Interviewer: The target is LmbU, from Actinomycetes.

Target sequence: MRQQNVPEPTSPSSSMVAGLGGLGKRPNRLMVTRVGLRFPLAVDYEDWELAGTKLAAFADASAWCLGDWVVFGQHRYTDRYRRAVAAAGLDYQTLRNYAWVARRFELSRRRPELSFQHHAEVAALPEHEQNYWLSQAVRNGWSRNQLRQHVRGQRDGVVKEAAAPQLNVPPELVDRWRAAAREKKCSLESWIVQQLNAAAAETLGCSIPA

Starting minibinder: SEDELEEELIILMAKLAQKVDELQNLIDDFEDAKDEGDEEKAKEAAEKIVKVLEEAFSILEQIFSVMEKLEEAEQ

Folding the sequences together gives this model.
Amino acid sequence: MRQQNVPEPTSPSSSMVAGLGGLGKRPNRLMVTRVGLRFPLAVDYEDWELAGTKLAAFADASAWCLGDWVVFGQHRYTDRYRRAVAAAGLDYQTLRNYAWVARRFELSRRRPELSFQHHAEVAALPEHEQNYWLSQAVRNGWSRNQLRQHVRGQRDGVVKEAAAPQLNVPPELVDRWRAAAREKKCSLESWIVQQLNAAAAETLGCSIPA
Amino acid sequence: SEDELEEELIILMAKLAQKVDELQNLIDDFEDAKDEGDEEKAKEAAEKIVKVLEEAFSILEQIFSVMEKLEEAEQ
């Protein structure tokens, strides 16, 4: 299980300890300090790869935390944030994107197997499509770019090798399902997913957690 | 003043977000190069990652400094 539910990767004390311990006493290891990284002269590729994994986790946690920070302040400070960033000649768009993604994914819905960028790729979609695509990405081990390609292929009408099963459903059943979805004021796809999730929960004898 | 410190904090958070976004994209480039076995691309991405990370930590340290000043001002 690779998930990280406890926020501790960005602790300043961890960085300070690592930085102090690295000078001249250990093999050629990449070191994280509170003021940056130190590349030893003879870092091999394998050691660099391990450090990169830890850096990726740091970058993901940072994006979520920045988004949550903006969401926390948005009700009282949103215009202030925008004006200050613009006055400094900076683009508020990145913070706005992080906040928007964070708002669309409560902590319990964030998939620890996937990056922040995976979630960002599907953040604009309805919740049932988000769940579908994220589950597909986990199941198939898709990178963020692979996820993007599958999502865009489906949305643009360009047929791509889809991981989702194709079902041959009689047209009269589809028409009935479409009418039912209209009564619930949701899309056909949303209605289908809701019904199948309910049926799966009943079959498994438990509630599917929200 | 507290208003000036709060605006500085917001600006620093925006700068950090830009560096984090750059870092995420560079890490993707590194992983792609690794999967392709392209050591030259991997090294190029690694060099950029180090530079961006140094910039991000510098910004983060400034953020901590501003937060300490804000905490003092509220006392």

Designer: All structures and binding effects here are computed estimates that only experiments could confirm.

Interviewer: What does L16F, in the binder's first helix, do?

Designer: It is predicted to be helpful and becomes the parent, the design that later changes build on. The starting binder has no reliable placement, whereas Phe16 rests against the target's Ser62 and Leu66. The broad ring may provide a hydrophobic anchor.

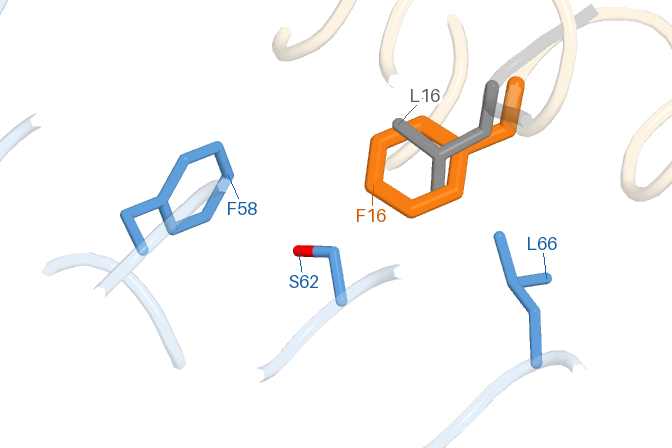
L16F beside target Ser62 and Leu66, with the old side chain gray, the new one orange and target residues blue. Only one of the repeated predictions is pictured each time, with dashes for its possible hydrogen bonds; the text counts only contacts that most of the models share.

Interviewer: And D21P, in the same helix?

Designer: It underperforms badly in silico and is dropped. Asp21 makes a backbone hydrogen bond to the target's Tyr98, but with proline no convincing pose emerges. Proline lacks an amide hydrogen and probably distorts the helix.

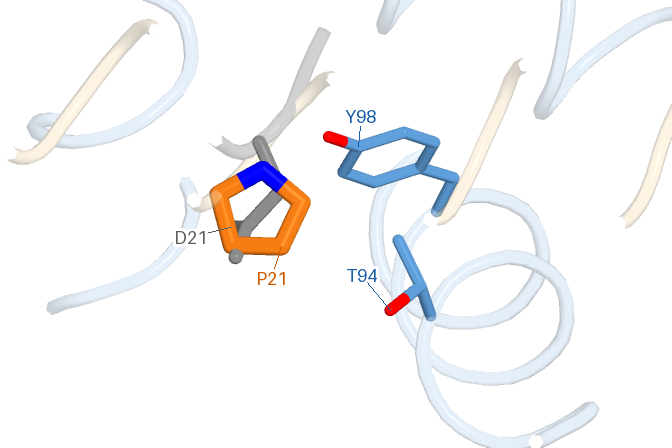
D21P laid onto the earlier pose, near target Thr94 and Tyr98.

Interviewer: What about Q24F, a turn further along?

Designer: That is computed to be favorable, so it stays. Gln24 hydrogen-bonds to the target's Tyr98 and touches Gln117. Phe24 keeps the Gln117 contact and adds Ala59, Asp60, Ala63 and Phe116, suggesting that this patch rewards a large nonpolar face. The binder's Asp21 also gains a hydrogen bond to Tyr98, and its Ile10 reaches target Val85.

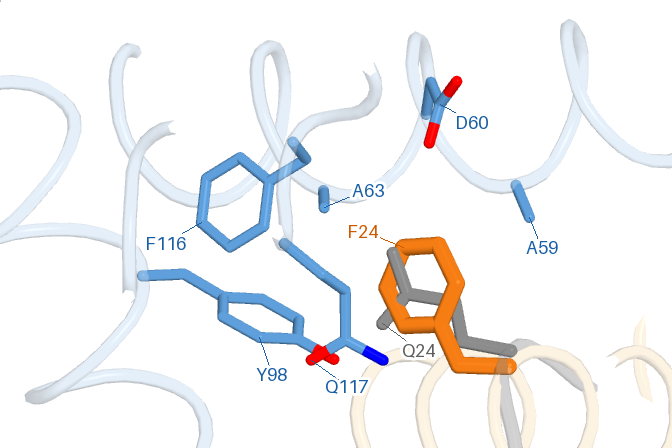
Q24F among target Ala59, Asp60, Ala63, Tyr98, Phe116 and Gln117.

Interviewer: How does K43L, in the second helix, fare?

Designer: It is predicted to be very harmful, and the parent stands. Neither side chain touches the target consistently. Elsewhere, the binder's Ile10 loses target Val85, while Phe24 gains Tyr98 and Lys34 forms a salt bridge with Glu49. These contacts don't explain so large a drop.

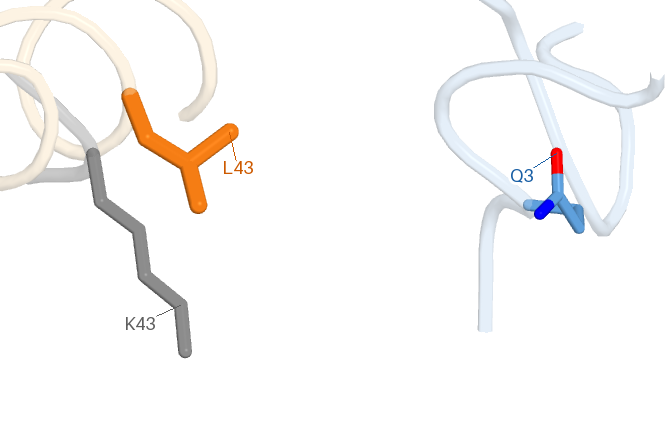
K43L with target Gln3.

Interviewer: What about V50I, also in the second helix?

Designer: It is predicted to be harmless but no gain, so Val50 remains. Both side chains lean on the target's Phe39, and the extra carbon finds no new partner.

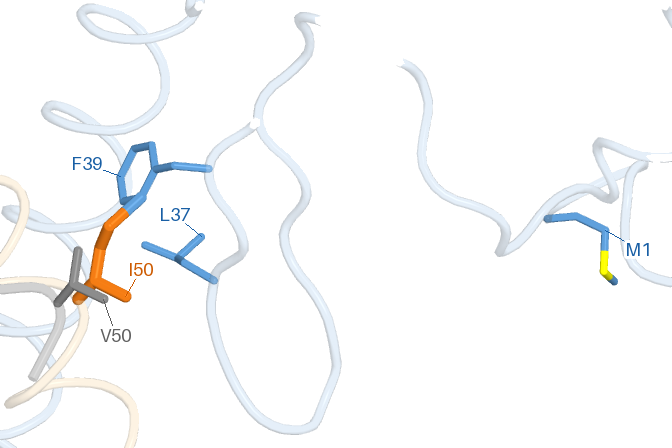
V50I near target Met1, Leu37 and Phe39.

Interviewer: And A46L, a turn earlier?

Designer: This change outperforms the parent in silico and is kept. Ala46 has no lasting target contact, while the longer leucine reaches the target's Trp48, a plausible hydrophobic gain. The pose also shifts, with the binder's Phe24 meeting target Tyr98 as Asp21 loses a hydrogen bond to it, so the benefit may not be purely local.

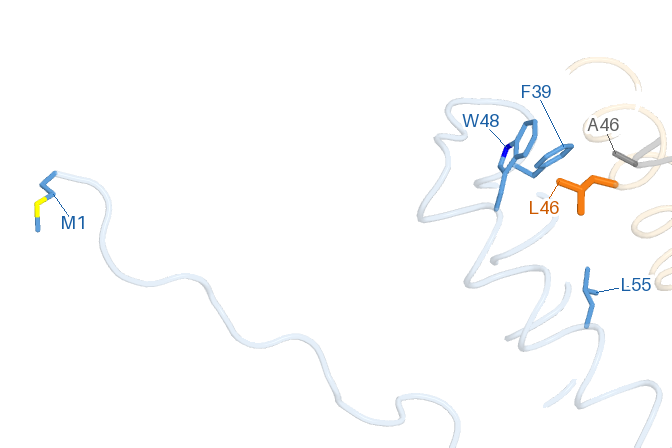
A46L with target Met1, Phe39, Trp48 and Leu55.

Interviewer: Back in the first helix, what does F30W do?

Designer: It is computed to be neutral and isn't adopted. Phe30 lies against the target's Trp48, whereas tryptophan lies against Glu49 and Gly52. The binder's Ile10 picks up target Leu95, but overall this looks like an even trade.

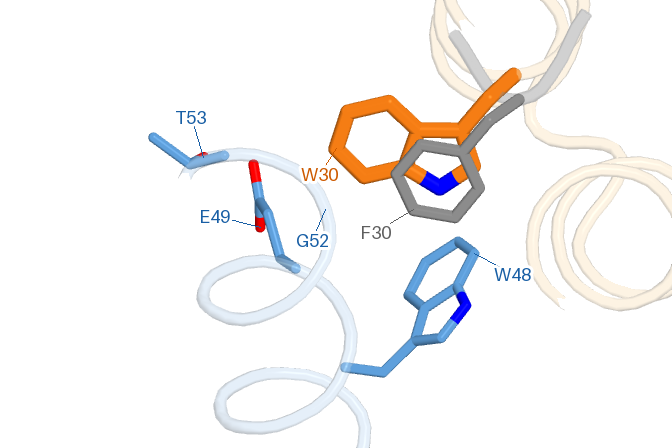
F30W beside target Trp48, Glu49, Gly52 and Thr53.

Interviewer: And A42V, in the second helix?

Designer: In silico it ties with the parent, so Ala42 stays. Valine reaches the target's Trp48, which alanine doesn't steadily touch, but the binder's Ile27 loses target Ala56. The two effects may cancel.

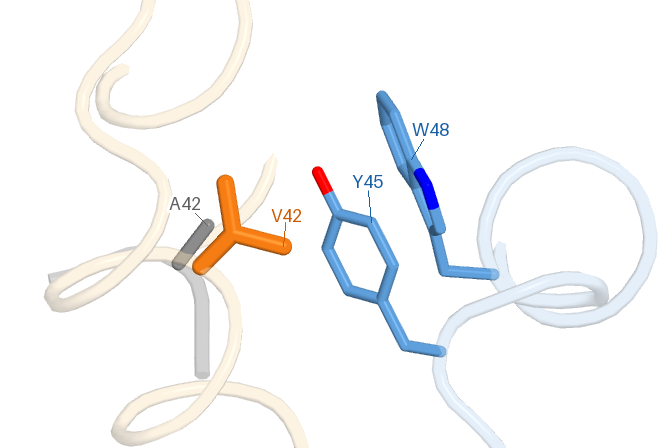
A42V near target Tyr45 and Trp48, with the old binder laid onto the new pose.

Interviewer: What happens with I10E, early in the first helix?

Designer: It is computed to be strongly unfavorable and is discarded. Ile10 nestles among the target's Trp69, Tyr81, Val85 and Tyr92, and glutamate keeps only Trp69 and Tyr81. The pose moves, bringing the binder's Glu39 against target Tyr45. Placing a charge in such a hydrophobic pocket is probably costly.

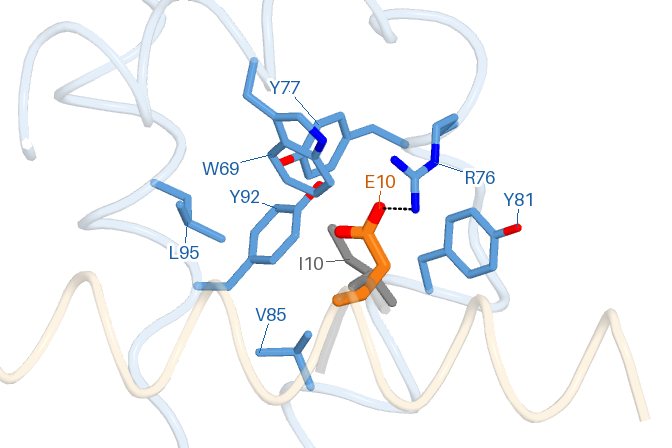
I10E amid target Trp69, Tyr81, Val85 and Tyr92.

Interviewer: How about F57L, in the second helix?

Designer: It is predicted to make little difference, so Phe57 remains. The ring touches the target's Met31 and Phe58, and leucine retains only Phe58. The binder's Phe24 also loses target Tyr98. A smaller hydrophobic side chain seems sufficient here.

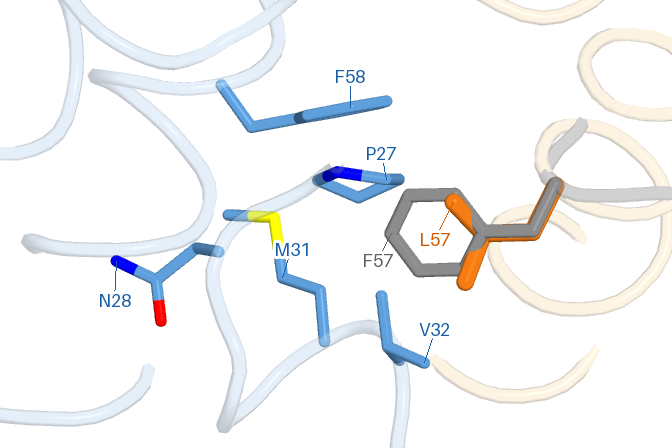
F57L near target Met31 and Phe58.

Interviewer: What about I11Y and M13L in the first helix, together with K43I and F57N in the second?

Designer: The set underperforms severely in silico and is dropped. In the parent, Ile11 contacts the target's Ala84, Val85 and Ala88, Met13 contacts Leu66 and Trp69, and Phe57 contacts Met31 and Phe58, while Lys43 has no steady partner. The variant can't be placed reliably. Tyrosine might crowd its site, asparagine gives up nonpolar surface, and replacing Lys43 was already unfavorable, but no single change can be blamed.

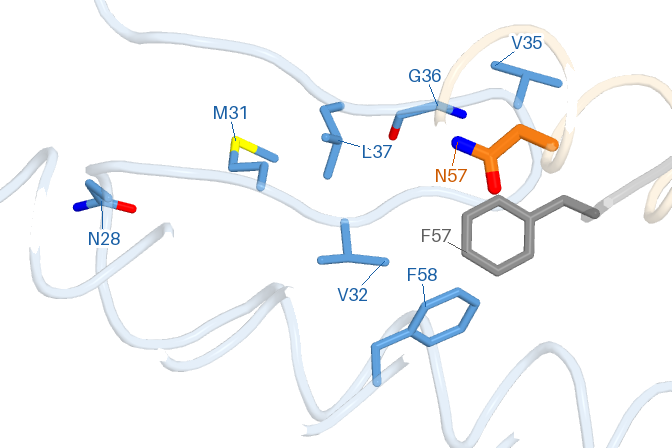
F57N, one change in this round, near target Met31 and Phe58.

Interviewer: And L53Y, midway along the second helix?

Designer: That is predicted to be helpful and gives a new parent. Leu53 sits on the target's Leu55 and Phe58. Tyrosine holds both and extends to Leu41, as the pose shifts and the binder's Phe57 leaves Phe58. The larger ring may cover this hydrophobic surface better.

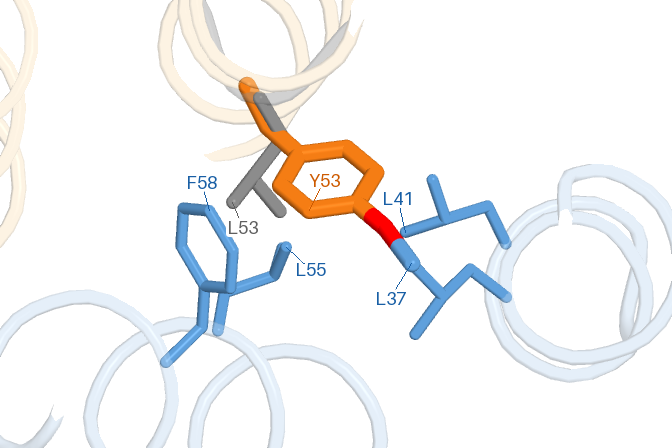
L53Y with target Leu41, Leu55 and Phe58, with the old binder laid onto the new pose.

Interviewer: What does A17Y do in the first helix?

Designer: It is predicted to be highly harmful, so Ala17 stays. Alanine fits against the target's Thr94 and Leu95, and with tyrosine the binder has no dependable pose. There is probably no room for a ring.

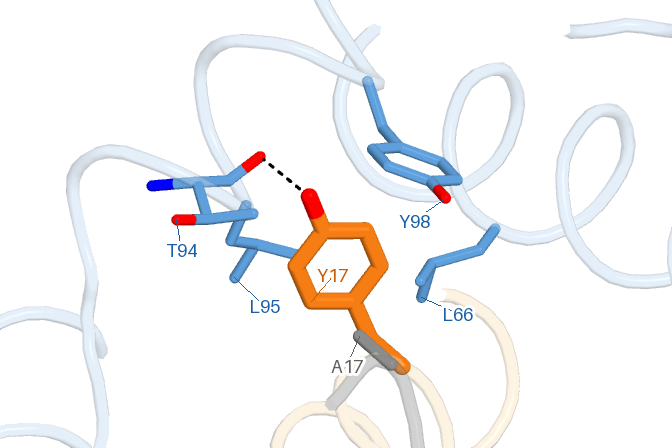
A17Y by target Leu66, Thr94, Leu95 and Tyr98.

Interviewer: How do E6Q and M13W in the first helix fare alongside Y53M and L60V in the second?

Designer: Together they are computed to be very unfavorable, and none is kept. In the parent, Glu6 forms a salt bridge with the target's Arg80, and Met13 touches Met16, Leu66, Trp69 and Leu95. The binder's Tyr53 covers target Leu41, Leu55 and Phe58, and Leu60 also meets Phe58. The variant's placement is uncertain. Lost charge, crowding by tryptophan or thinner packing could each contribute.

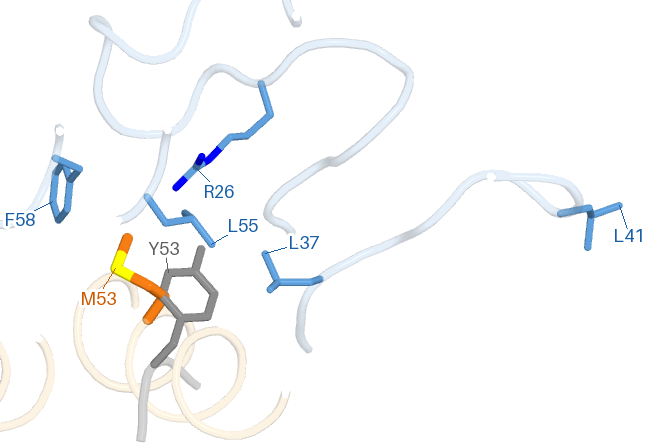
Y53M, one change in this round, near target Leu41, Leu55 and Phe58.

Interviewer: And F30W in the first helix, with E47A, I49M and K51V in the second?

Designer: This combination outperforms the parent in silico and is carried forward. Trp30 again trades the target's Trp48 for Glu49 and Gly52, and Met49 rests on Leu55 as isoleucine did. Glu47 only grazes target Tyr45, and Ala47, Lys51 and Val51 have no steady partners. The binder's Asp32 gains a hydrogen bond to target Asn145, while Tyr53 loses Leu41. F30W alone was neutral in an earlier parent, and the credit here can't be assigned to any one change.

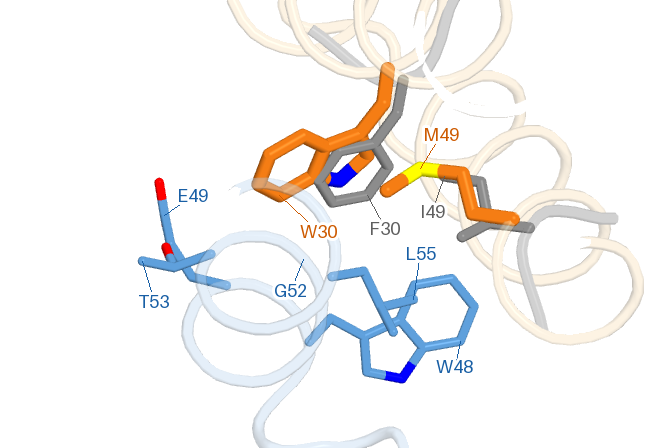
F30W and I49M with target Trp48, Glu49, Gly52, Thr53 and Leu55.

Interviewer: Which design comes out best overall?

Designer: That last one, carrying L16F, Q24F, F30W, A46L, E47A, I49M, K51V and L53Y. It far outperforms the start in silico and has a confidently predicted interface.

Final sequence: SEDELEEELIILMAKFAQKVDELFNLIDDWEDAKDEGDEEKAKEALAKMVVVYEEAFSILEQIFSVMEKLEEAEQ

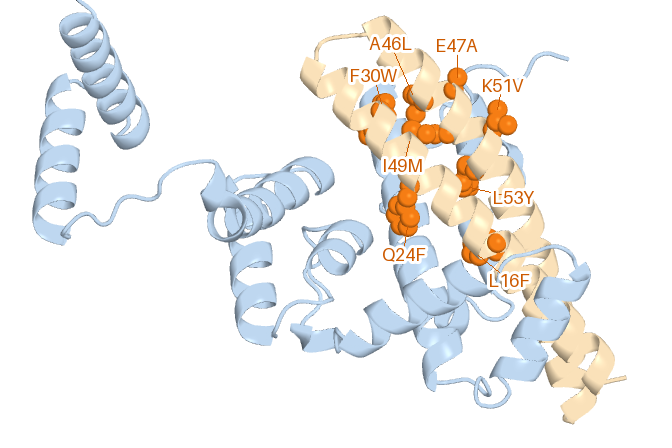
The final complex, with the target pale blue, the binder pale orange and side chains that differ from the start as orange spheres.

Interviewer: What does this target want from a binder?

Designer: The predictions favor a long hydrophobic face on the first helix. That means nonpolar Ile10 and Met13 against the target's Trp69, aromatic Phe16 by Ser62 and Leu66, small Ala17 against Thr94 and Leu95, and aromatic Phe24 by Tyr98 and Phe116. On the second helix, they favor Leu46 on the target's Trp48 and Tyr53 over Leu55 and Phe58.

Modelled salt bridges flank this face, pairing the binder's Glu6, Asp28 and Lys34 with the target's Arg80, Arg144 and Glu49, respectively, though none is tested alone.

The predictions argue against charge at binder position 10, bulk at 17, proline at 21 and leucine in place of Lys43, which touches the target's Trp48 in the final model.